# Shaping a minibinder against a DUF4476 domain

Target, a DUF4476 domain-containing protein from Bacteroidota: MKRLTSLLLLVLIWSACQPEGHPKGWQPLDLLPYGAPLTIMAPPGAEVKQGRMNSNLFKDVIIKGGDDYNVQLFIATALTNDIARLKNEQLSIVKRNRYFRRVVREDAAGFIYQMMIDSLPSYGFRFVKIQGDGEYTFQTGMGNIFTQEEAQLMYEAVK

Starting binder, a minibinder of 63 residues: MREIDEVLKELMKIYDDYRKFFNKKVDDDDDDDDDDDDDFDDNFLEFAIEDFFLQALHYLLRQ

The two are predicted to dock like this:
């Protein structure tokens, strides 16, 4: 009896440690029509726009879904397959912004960081993918101040 | 190899597009005389410009 009860408790604890964290109603969004052979999770009715950049070297795509979802995607030709190098380059870029405060989470292909704007904390993320001959960098989009939880949800959505 | 002149032209074009985007956002907000927005607008604009500029510069120079 005690051994079986302990085994059941261990299984329950182990199962609770594997949550899949997307808000209810977020659904797959295919980005292929916009130039990326990728699918991400986004709120229903999310608006996808080509960004304001008109460069031969890169382009950007903006995905907006209300006040708590604003994701920007940079699309460029891949120059390397070294994801860790690409992630570290992005980390160096955010650290050069004068409003950068600290890294909150760092993974192999991405990170979440904190900024301080007029004593207000704001959170952003960057996540890098390579697919075929393309390099795709997702980040928090411009125009919103995000909480850590909002940035975390978008970070998980673009993985 | 790329010409420095071409890189600067691309950067200036991107910067101009970025400034128009944020100036349009500020100008469209027909402001009341509410002092609460001044610090947020200035520092938010500086954050957004610096964030984008450094990212755009990264892509322009890695070539």
């Amino acid at each position: 009896m005690k051994r079986l009860t302990s085994l059941l408790l261990l299984v329950l604890i182990w199962s609770a440690c594997q949550p899949e964290g997307h808000p209810k109603g977020w659904q797959p969004l295919d980005l292929l029509p916009y130039g990326a052979p990728l699918t991400i999770m986004a709120p229903p009715g999310a608006e996808v726009k080509q960004g304001r950049m008109n460069s031969n070297l890169f382009k950007d795509v903006i995905i907006k879904g209300g006040d708590d979802y604003n994701v920007q995607l940079f699309i460029a030709t891949a120059l390397t397959n070294d994801i860790a190098r690409l992630k570290n380059e992005q980390l160096s870029i955010v650290k050069r912004n004068r409003y950068f405060r600290r890294v909150v989470r760092e993974d192999a292909a991405g990170f979440i960081y904190q900024m301080m704007i007029d004593s207000l904390p704001s959170y952003g993320f960057r996540f890098v993918k390579i697919q075929g001959d393309g390099e795709y960098t997702f980040q928090t989009g411009m125009g919103n101040i995000f909480t850590q939880e909002e940035a975390q949800l978008m970070y998980e959505a673009v993985k | 190899m790329r010409e420095i002149d071409e890189v600067l032209k691309e950067l200036m074009k991107i910067y101009d597009d970025y400034r128009k985007f944020f100036n349009k956002k500020v100008d469209d907000d027909d402001d009341d005389d509410d002092d609460d927005d001044d610090d947020f607008d200035d520092n938010f604009l500086e954050f957004a410009i610096e964030d984008f500029f450094l990212q755009a510069l990264h892509y322009l120079l890695r070539q």

The binder's first helix lies along the target loop from Arg52 to Phe58. Its second helix crosses the target's strands near Phe74 and Arg126, flanked by the target's Ile93 helix and the loops bearing Tyr99, Ile117 and Met142. The structures and every shift in binding come from computation, with no measurement to confirm them.

Each mutant is built on, and compared with, the parent sequence, meaning the best design so far. Substitutions are always in the binder, and residues of the other chain are labelled as the target's.

## The target loops around Arg52, Arg98 and Met142

The first mutant combines Ile14 to Val, Phe21 to Arg, Glu50 to Arg and Gln63 to Arg. Ile14 rests on target Met53 and Phe58, Phe21 grazes target Arg52, Glu50 forms a salt bridge with target Arg98, and Gln63 meets target Leu57. With these introduced, predicted binding holds steady, and the parent stays. Arg50 puts like charges together near target Arg98, while Glu3 and Val7 pick up contacts with the target. Gains and losses may cancel.

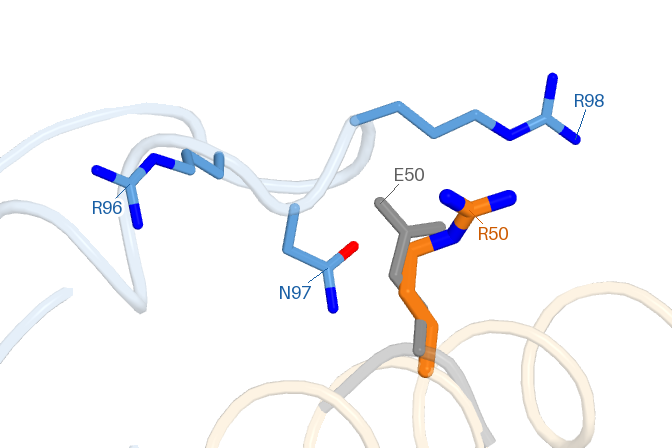
Glu50 to Arg beside target Arg96, Asn97 and Arg98, with the old side chain gray, the new one orange and target residues blue. Throughout, dashed lines are the polar contacts of just the one model drawn; the discussion ignores those that don't recur across predictions.

Next comes Ala48 to Asp, where the alanine only brushes target Met142. This mutant is predicted to bind more tightly and becomes the parent sequence. Asp48 lies against target Met142 and hydrogen bonds to the backbone of target Gly143, and the binder shifts position. A carboxylate can accept a bond from an exposed backbone amide, which a methyl group cannot, and that probably helps anchor the helix.

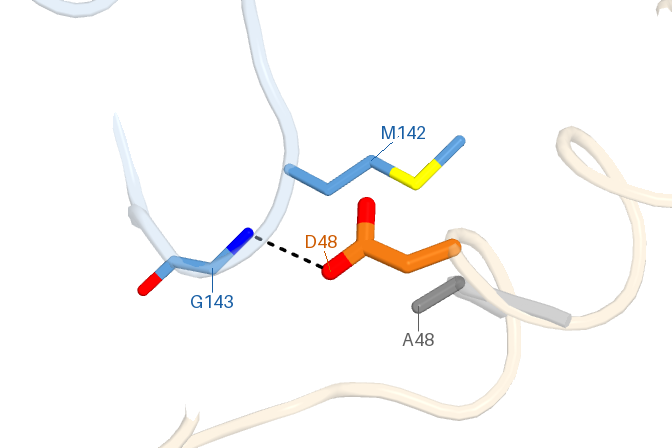
Ala48 to Asp beside target Met142 and Gly143.

Now take Glu10 to Gln, Asp51 to Gln and His58 to Tyr. Glu10 touches target Ser55, Asp51 pairs with target Arg126 and Gln139, and His58 rests on target Glu89 and Ile93. According to the prediction, the set makes the binder better at holding the target, so all three carry forward. The binder shifts again: Gln10 bonds to the backbone of target Asn54, Gln51 hydrogen bonds to target Arg126, and Tyr58 adds a hydrogen bond to target Glu89. Credit cannot be divided, but the salt bridge at position 51 is evidently dispensable in this combination.

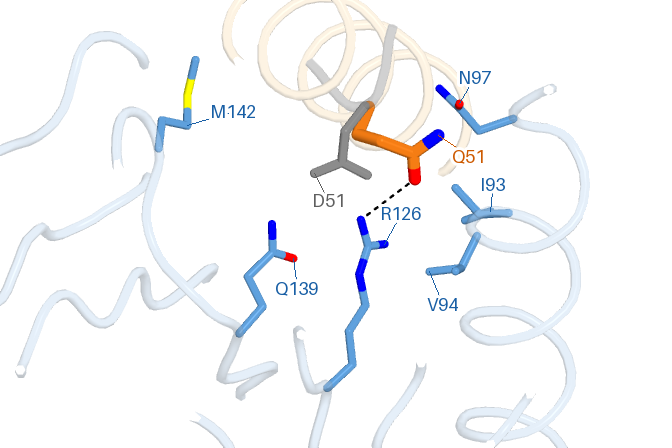
Asp51 to Gln among target Ile93, Asn97, Arg126 and Gln139.

Ile14 to Val returns alone, with the isoleucine now leaning on target Arg52. The computed effect on binding is favorable, and Val14 joins the parent sequence. Valine keeps that contact, and Gln10 settles against target Asn54. The smaller side chain may let the helix sit closer, though the contacts barely change.

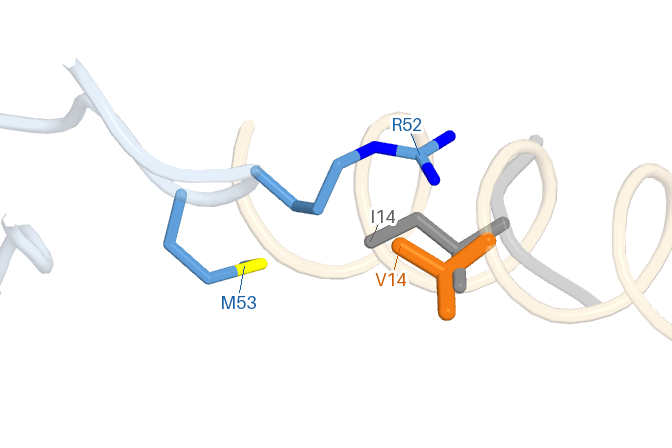
Ile14 to Val beside target Arg52 and Met53.

## The target's Phe74 face and its margins

This mutant carries Glu3 to Asp, Phe44 to Leu and Tyr59 to Phe. Glu3 touches target Asn56 and Leu57, Phe44 covers target Ile117, Ser122 and Ile145, and Tyr59 lies on target Phe58, Phe74 and Ala76. Predicted binding is looser, so the parent stays. Asp3 and Phe59 keep their neighbours, Leu44 makes only glancing contact, and Gln51 loses a hydrogen bond to the backbone of target Ile93. This mutant alone cannot show which substitution is responsible.

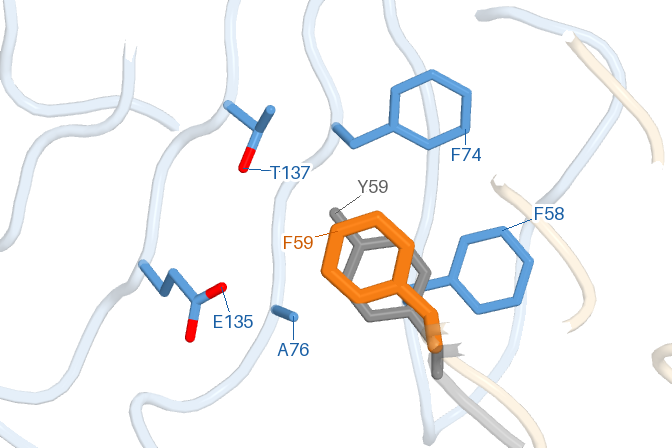
Tyr59 to Phe among target Phe58, Phe74, Ala76 and Thr137.

Consider Gln55 to Asn. The glutamine sits on target Phe74 and hydrogen bonds to target Gln90 and Arg126. I'd call this a heavy loss for predicted binding, and it is dropped. Asn55 still reaches target Arg126 but trades target Gln90 for Gln139, while Gln51 loses its bonds to target Ile93 and Arg126. The amide is the same, one methylene shorter, so reach is probably what holds this polar network together.

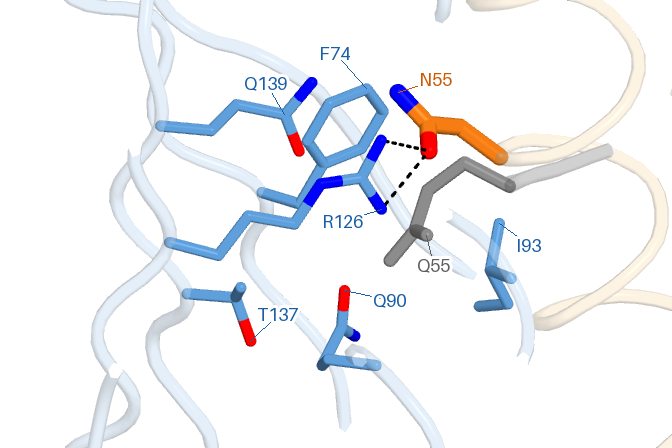
Gln55 to Asn among target Phe74, Gln90, Arg126 and Gln139.

Next are Lys13 to Leu, Tyr58 to His and Arg62 to Tyr. Lys13 skims target Arg52, Tyr58 engages target Glu89 and Ile93, and Arg62 bonds to the backbone of target Thr77 and pairs with target Glu135. If we introduce all three, we see far looser predicted binding, and none is kept. The binder cannot be placed reliably, so there are no new contacts to read. Losing polar anchors at both 58 and 62 is one plausible cause.

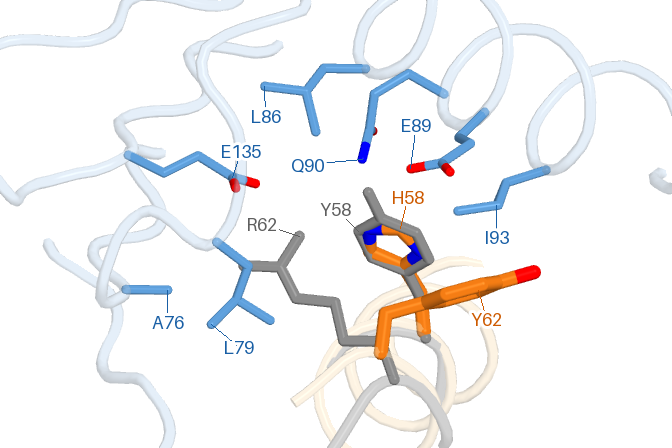
Arg62 to Tyr and Tyr58 to His near target Leu79, Glu89, Ile93 and Glu135.

Glu3 to Asp now stands alone, replacing a side chain that lies against target Asn56 and Leu57. The mutant is expected to bind less tightly than the parent and is set aside. Asp3 hydrogen bonds to target Asn56 but loses the packing, which may be worth more than an exposed hydrogen bond. This substitution could account for the earlier three-way mutant's decline.

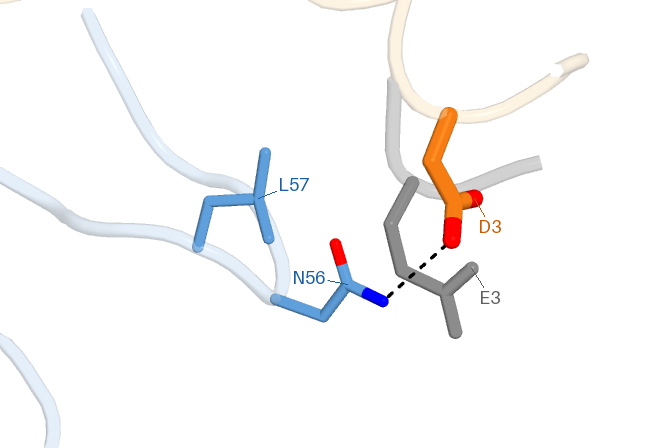
Glu3 to Asp beside target Asn56 and Leu57.

Phe44 to Leu is also tried singly, removing the ring from target Ile117, Ser122 and Ile145. By the prediction, the binder is no better or worse at holding the target, and Phe44 stays. Leu44 touches target Gly143 and Ile145, while Phe40 moves onto target Ile117. That neighbour appears to compensate for the smaller hydrophobic side chain.

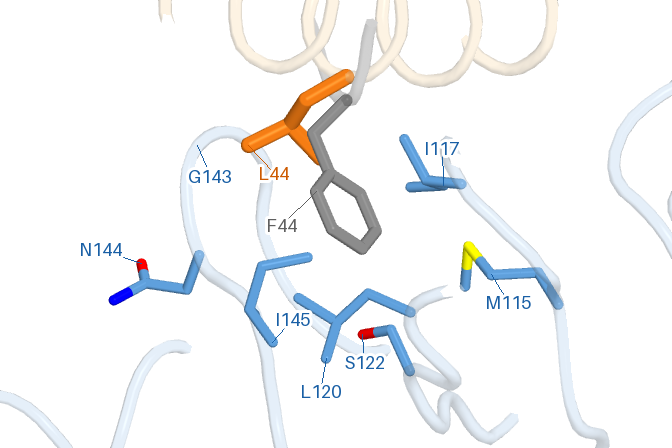
Phe44 to Leu near target Ile117, Ser122, Gly143 and Ile145.

## From the target's Arg52 loop across to Ile117

Here we have Asn43 to His, Phe52 to Tyr and Ala56 to Gly. Asn43 touches target Ile117, Phe52 nestles among target Met53, Phe74 and Met142, and Ala56 meets target Phe58. The modelled effect is favorable, and this becomes the parent sequence. Tyr52 keeps the ring's contacts and adds hydrogen bonds to target Asp60 and the backbone of target Met53. His43 extends to target Tyr99, Gly56 nearly lets go of target Phe58, and Tyr18 gains a bond to target Arg52. A hydroxyl finding partners at the edge of a hydrophobic patch is an attractive explanation, though Tyr52 is never tested alone.

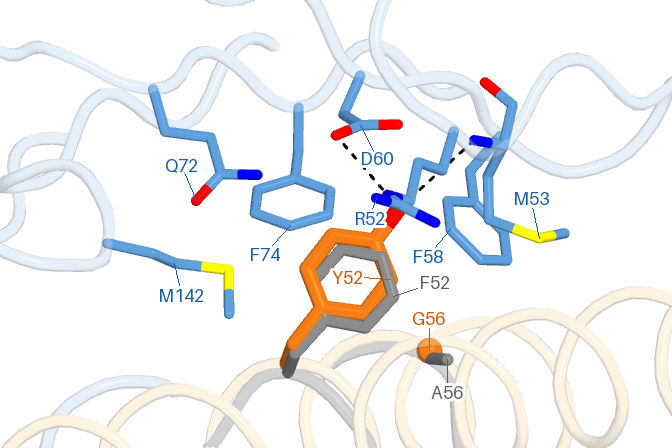
Phe52 to Tyr and Ala56 to Gly near target Met53, Phe58, Asp60 and Phe74.

The next mutant has Gln10 to Val, Phe47 to Leu and Gln51 to Gly. Gln10 touches target Met53, Phe47 lies on target Asn97, Tyr113 and Met115, and Gln51 bridges target Ile93 and Arg126. The prediction flags it as much looser, and the parent stands. Val10 and Leu47 still find the target, but Gly51 has no lasting contact. Glycine removes the bridge and tends to destabilize helices, making it the likeliest suspect.

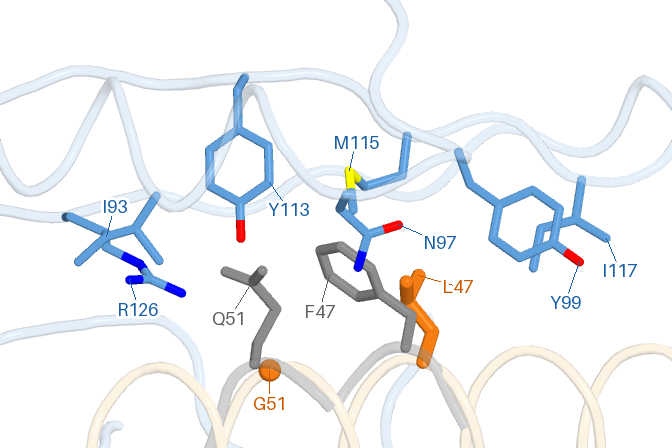
Phe47 to Leu and Gln51 to Gly near target Ile93, Asn97, Met115 and Arg126.

Asp17 to Ala alters a residue that only just reaches target Arg52. I'd call it a large setback in predicted binding, so Asp17 remains. Ala17 is out of contact, and Tyr18 loses both its hydrogen bond and its packing with target Arg52. The nearby negative charge may hold that arginine where the tyrosine can use it. Even a residue with little direct contact can matter.

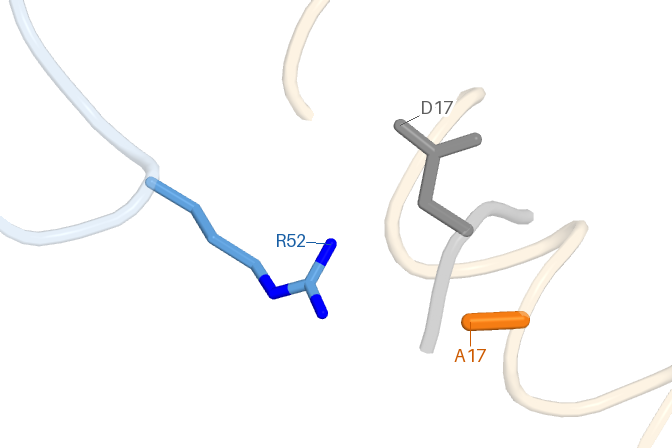
Asp17 to Ala beside target Arg52.

Now come Leu11 to Gln, Phe44 to Tyr and Leu45 to Met. Leu11 rests on target Met53, Phe44 fills the patch around target Met115, Ile117 and Leu120, and Leu45 grazes target Gly143. With these in place, computed binding is far looser, and they are discarded. Tyr44 gains hydrogen bonds to the backbone of target Leu120 and Ser122, but Met45 drifts free, and Gln10 and Val14 lose contacts with the target's Arg52 loop. Polar Gln11 may unsettle the first helix, though nothing isolates it.

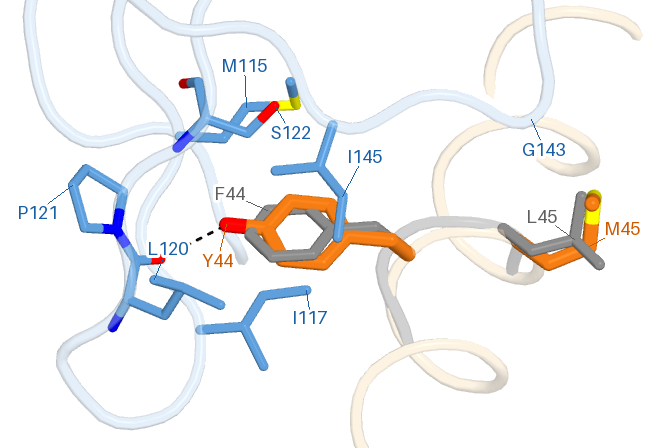
Phe44 to Tyr and Leu45 to Met near target Ile117, Leu120, Ser122 and Gly143.

Take Tyr18 to Val, Asp48 to Val and Leu54 to Trp. Tyr18 spans target Arg52 and Met142, Asp48 bonds to the backbone of target Gly143, and Leu54 brushes target Ile93. This mutant is predicted to bind much less tightly and goes no further. Val18 falls short of the target, Val48 cannot make the side-chain hydrogen bond, and Trp54 reaches target Arg96. Giving up both holds on the target's Met142 loop probably outweighs that new contact.

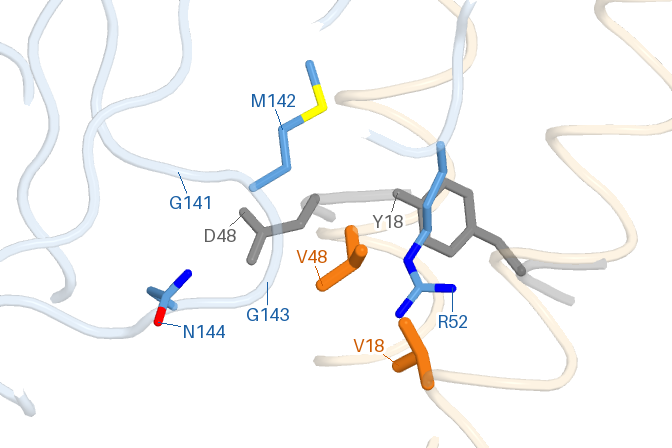
Asp48 to Val and Tyr18 to Val near target Arg52, Met142 and Gly143.

## The binder's second helix and its surroundings

This mutant joins Leu54 to Ile, Gln55 to Asn and Arg62 to Glu. Leu54 is close to target Ile93, Gln55 links target Gln90 and Arg126, and Arg62 pairs with target Glu135. According to the prediction, the binder becomes worse at holding the target, and the parent is retained. Ile54 sits more firmly on target Ile93, but Asn55 again misses target Gln90, and Glu62 brings its negative charge near target Glu89. Short reach and repulsion may both contribute, perhaps cushioned by new bonds from Tyr59 to target Gln90 and Thr137.

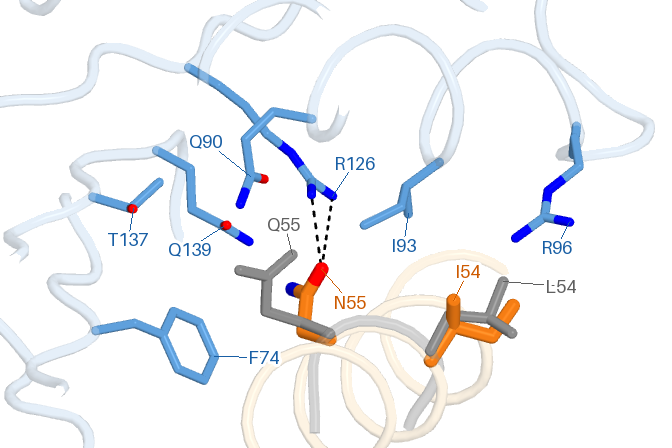
Gln55 to Asn and Leu54 to Ile near target Phe74, Gln90, Ile93 and Arg126.

Next are Glu3 to Asp, Phe47 to Asn, Tyr59 to Leu and Leu60 to Ile. Glu3 now only skims target Asn56, and Leu60 likewise target Leu57. Phe47 contacts target Asn97, Tyr113 and Met115, while Tyr59 covers target Phe58, Phe74 and Ala76. The computed effect is favorable, and all four enter the parent sequence. Asn47 hydrogen bonds to target Asn97, Leu59 keeps both target phenylalanines, and Ile60 fits against target Leu57 and Phe58. These contacts may outweigh the loss of salt bridges from Glu46 and Glu50 to target Arg98. Asp3, unfavorable earlier, may be tolerated because position 3 has little packing left to lose.

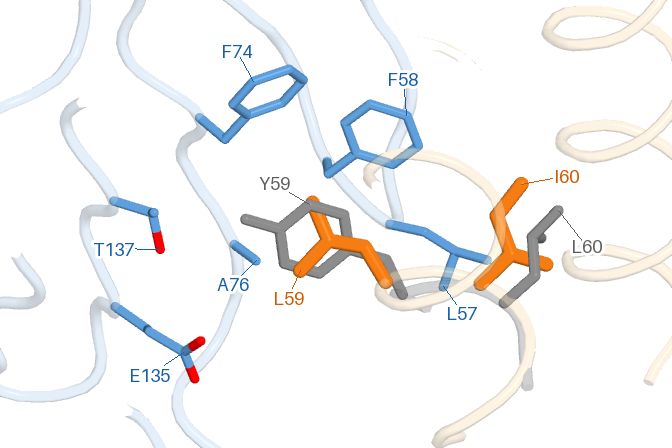
Tyr59 to Leu and Leu60 to Ile near target Leu57, Phe58, Phe74 and Ala76.

Consider Asp38 to Val, Asp48 to Ala, Gln51 to Ile and Gly56 to Val. Asp38 sits in a loop without lasting target contact, Asp48 and Gln51 bond to target Gly143 and Arg126 respectively, and Gly56 is near target Phe58. Predicted binding is far looser, so the parent stays. Val38 remains free, while Ala48, Ile51 and Val56 touch target Met142, Met115 and Phe58, but both hydrogen bonds vanish. Hydrophobic contact seems a poor replacement, consistent with the earlier gain from Asp48 alone.

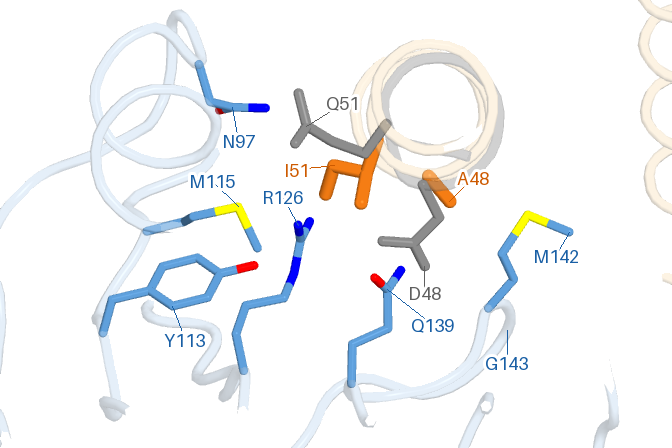
Gln51 to Ile and Asp48 to Ala near target Met115, Arg126, Met142 and Gly143.

Then there are Leu11 to Lys, Leu59 to Asn, Arg62 to Leu and Gln63 to Tyr. Leu11 touches target Met53, Leu59 target Phe58 and Phe74, Arg62 target Leu79 and Glu135, and Gln63 target Leu57. I'd call this a major loss for modelled binding, and nothing carries forward. The binder repositions, with Lys11 now at target Leu79, Tyr63 at target Thr77 and Leu62 out of contact. Polar residues at the hydrophobic positions 11 and 59, plus the missing salt bridge, plausibly undermine the original fit.

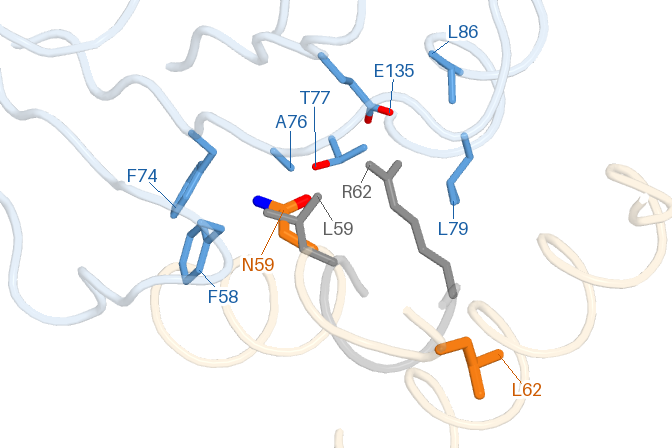
Leu59 to Asn and Arg62 to Leu near target Phe58, Phe74, Leu79 and Glu135.

Another mutant combines Tyr18 to Phe, Asp38 to Glu and Ile60 to Val. Tyr18 lies on target Arg52 and Met142, Asp38 has no lasting partner, and Ile60 meets target Leu57 and Phe58. If we introduce these, predicted binding loosens greatly, and the parent is kept. Each new residue keeps its predecessor's neighbours, although Gln10 slips off target Met53. The contacts do not explain so large a drop.

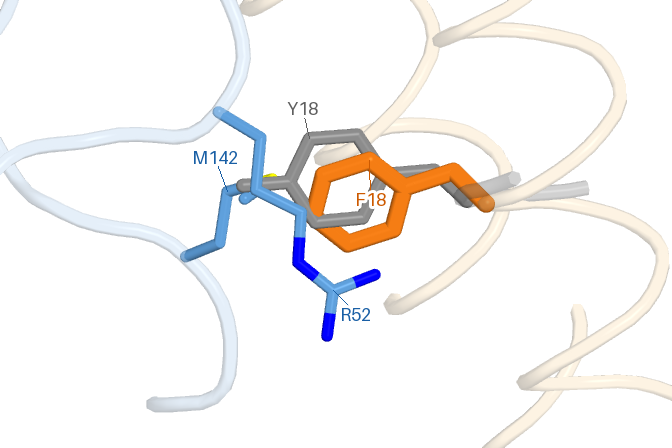
Tyr18 to Phe beside target Arg52 and Met142.

## The whole interface

The best design is the mutant that introduced Asn47, Leu59 and Ile60. It is predicted to bind far better than the starting binder, with a confidently modelled interface.

Its sequence: MRDIDEVLKQLMKVYDDYRKFFNKKVDDDDDDDDDDDDDFDDHFLENDIEQYFLQGLYLILRQ

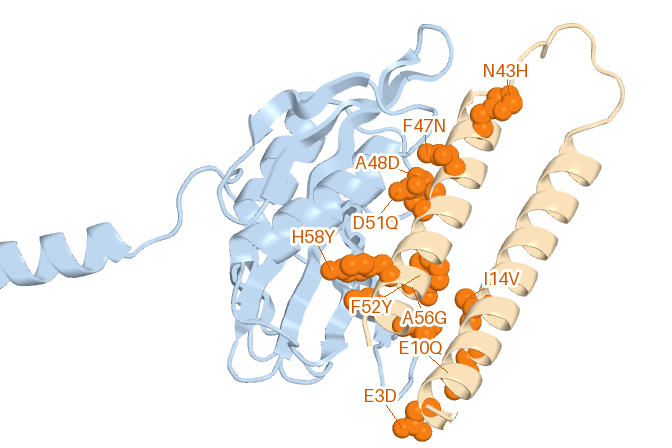
The final complex, with the target pale blue, the binder pale orange and side chains that differ from the start shown as orange spheres.

The predictions favor a polar centre with side chains of suitable reach: Asp48 for the backbone of target Gly143, Gln55 for target Gln90 and Arg126, and Gln51 alongside. Along the target's Arg52 loop they favor Val14, and Asp17 next to Tyr18. The evidence for positions 14, 17, 48 and 55 is the most direct, since each is changed alone. Position 44 accepts either Phe or Leu near target Ile145.

Grouped substitutions give more tentative support to Tyr52 reaching target Asp60, Tyr58 at target Glu89, Asn47 at target Asn97 and positive Arg62 facing target Glu135. They also point to hydrophobic residues at 11, 59 and 60 against target Met53, Leu57, Phe58 and Phe74.

The predictions argue against shortening Gln55, removing the charge at 17, or replacing Asp48 and Gln51 with side chains that cannot hydrogen bond. Less directly, they discourage polar residues at 11 and 59 and giving up the arginine at 62.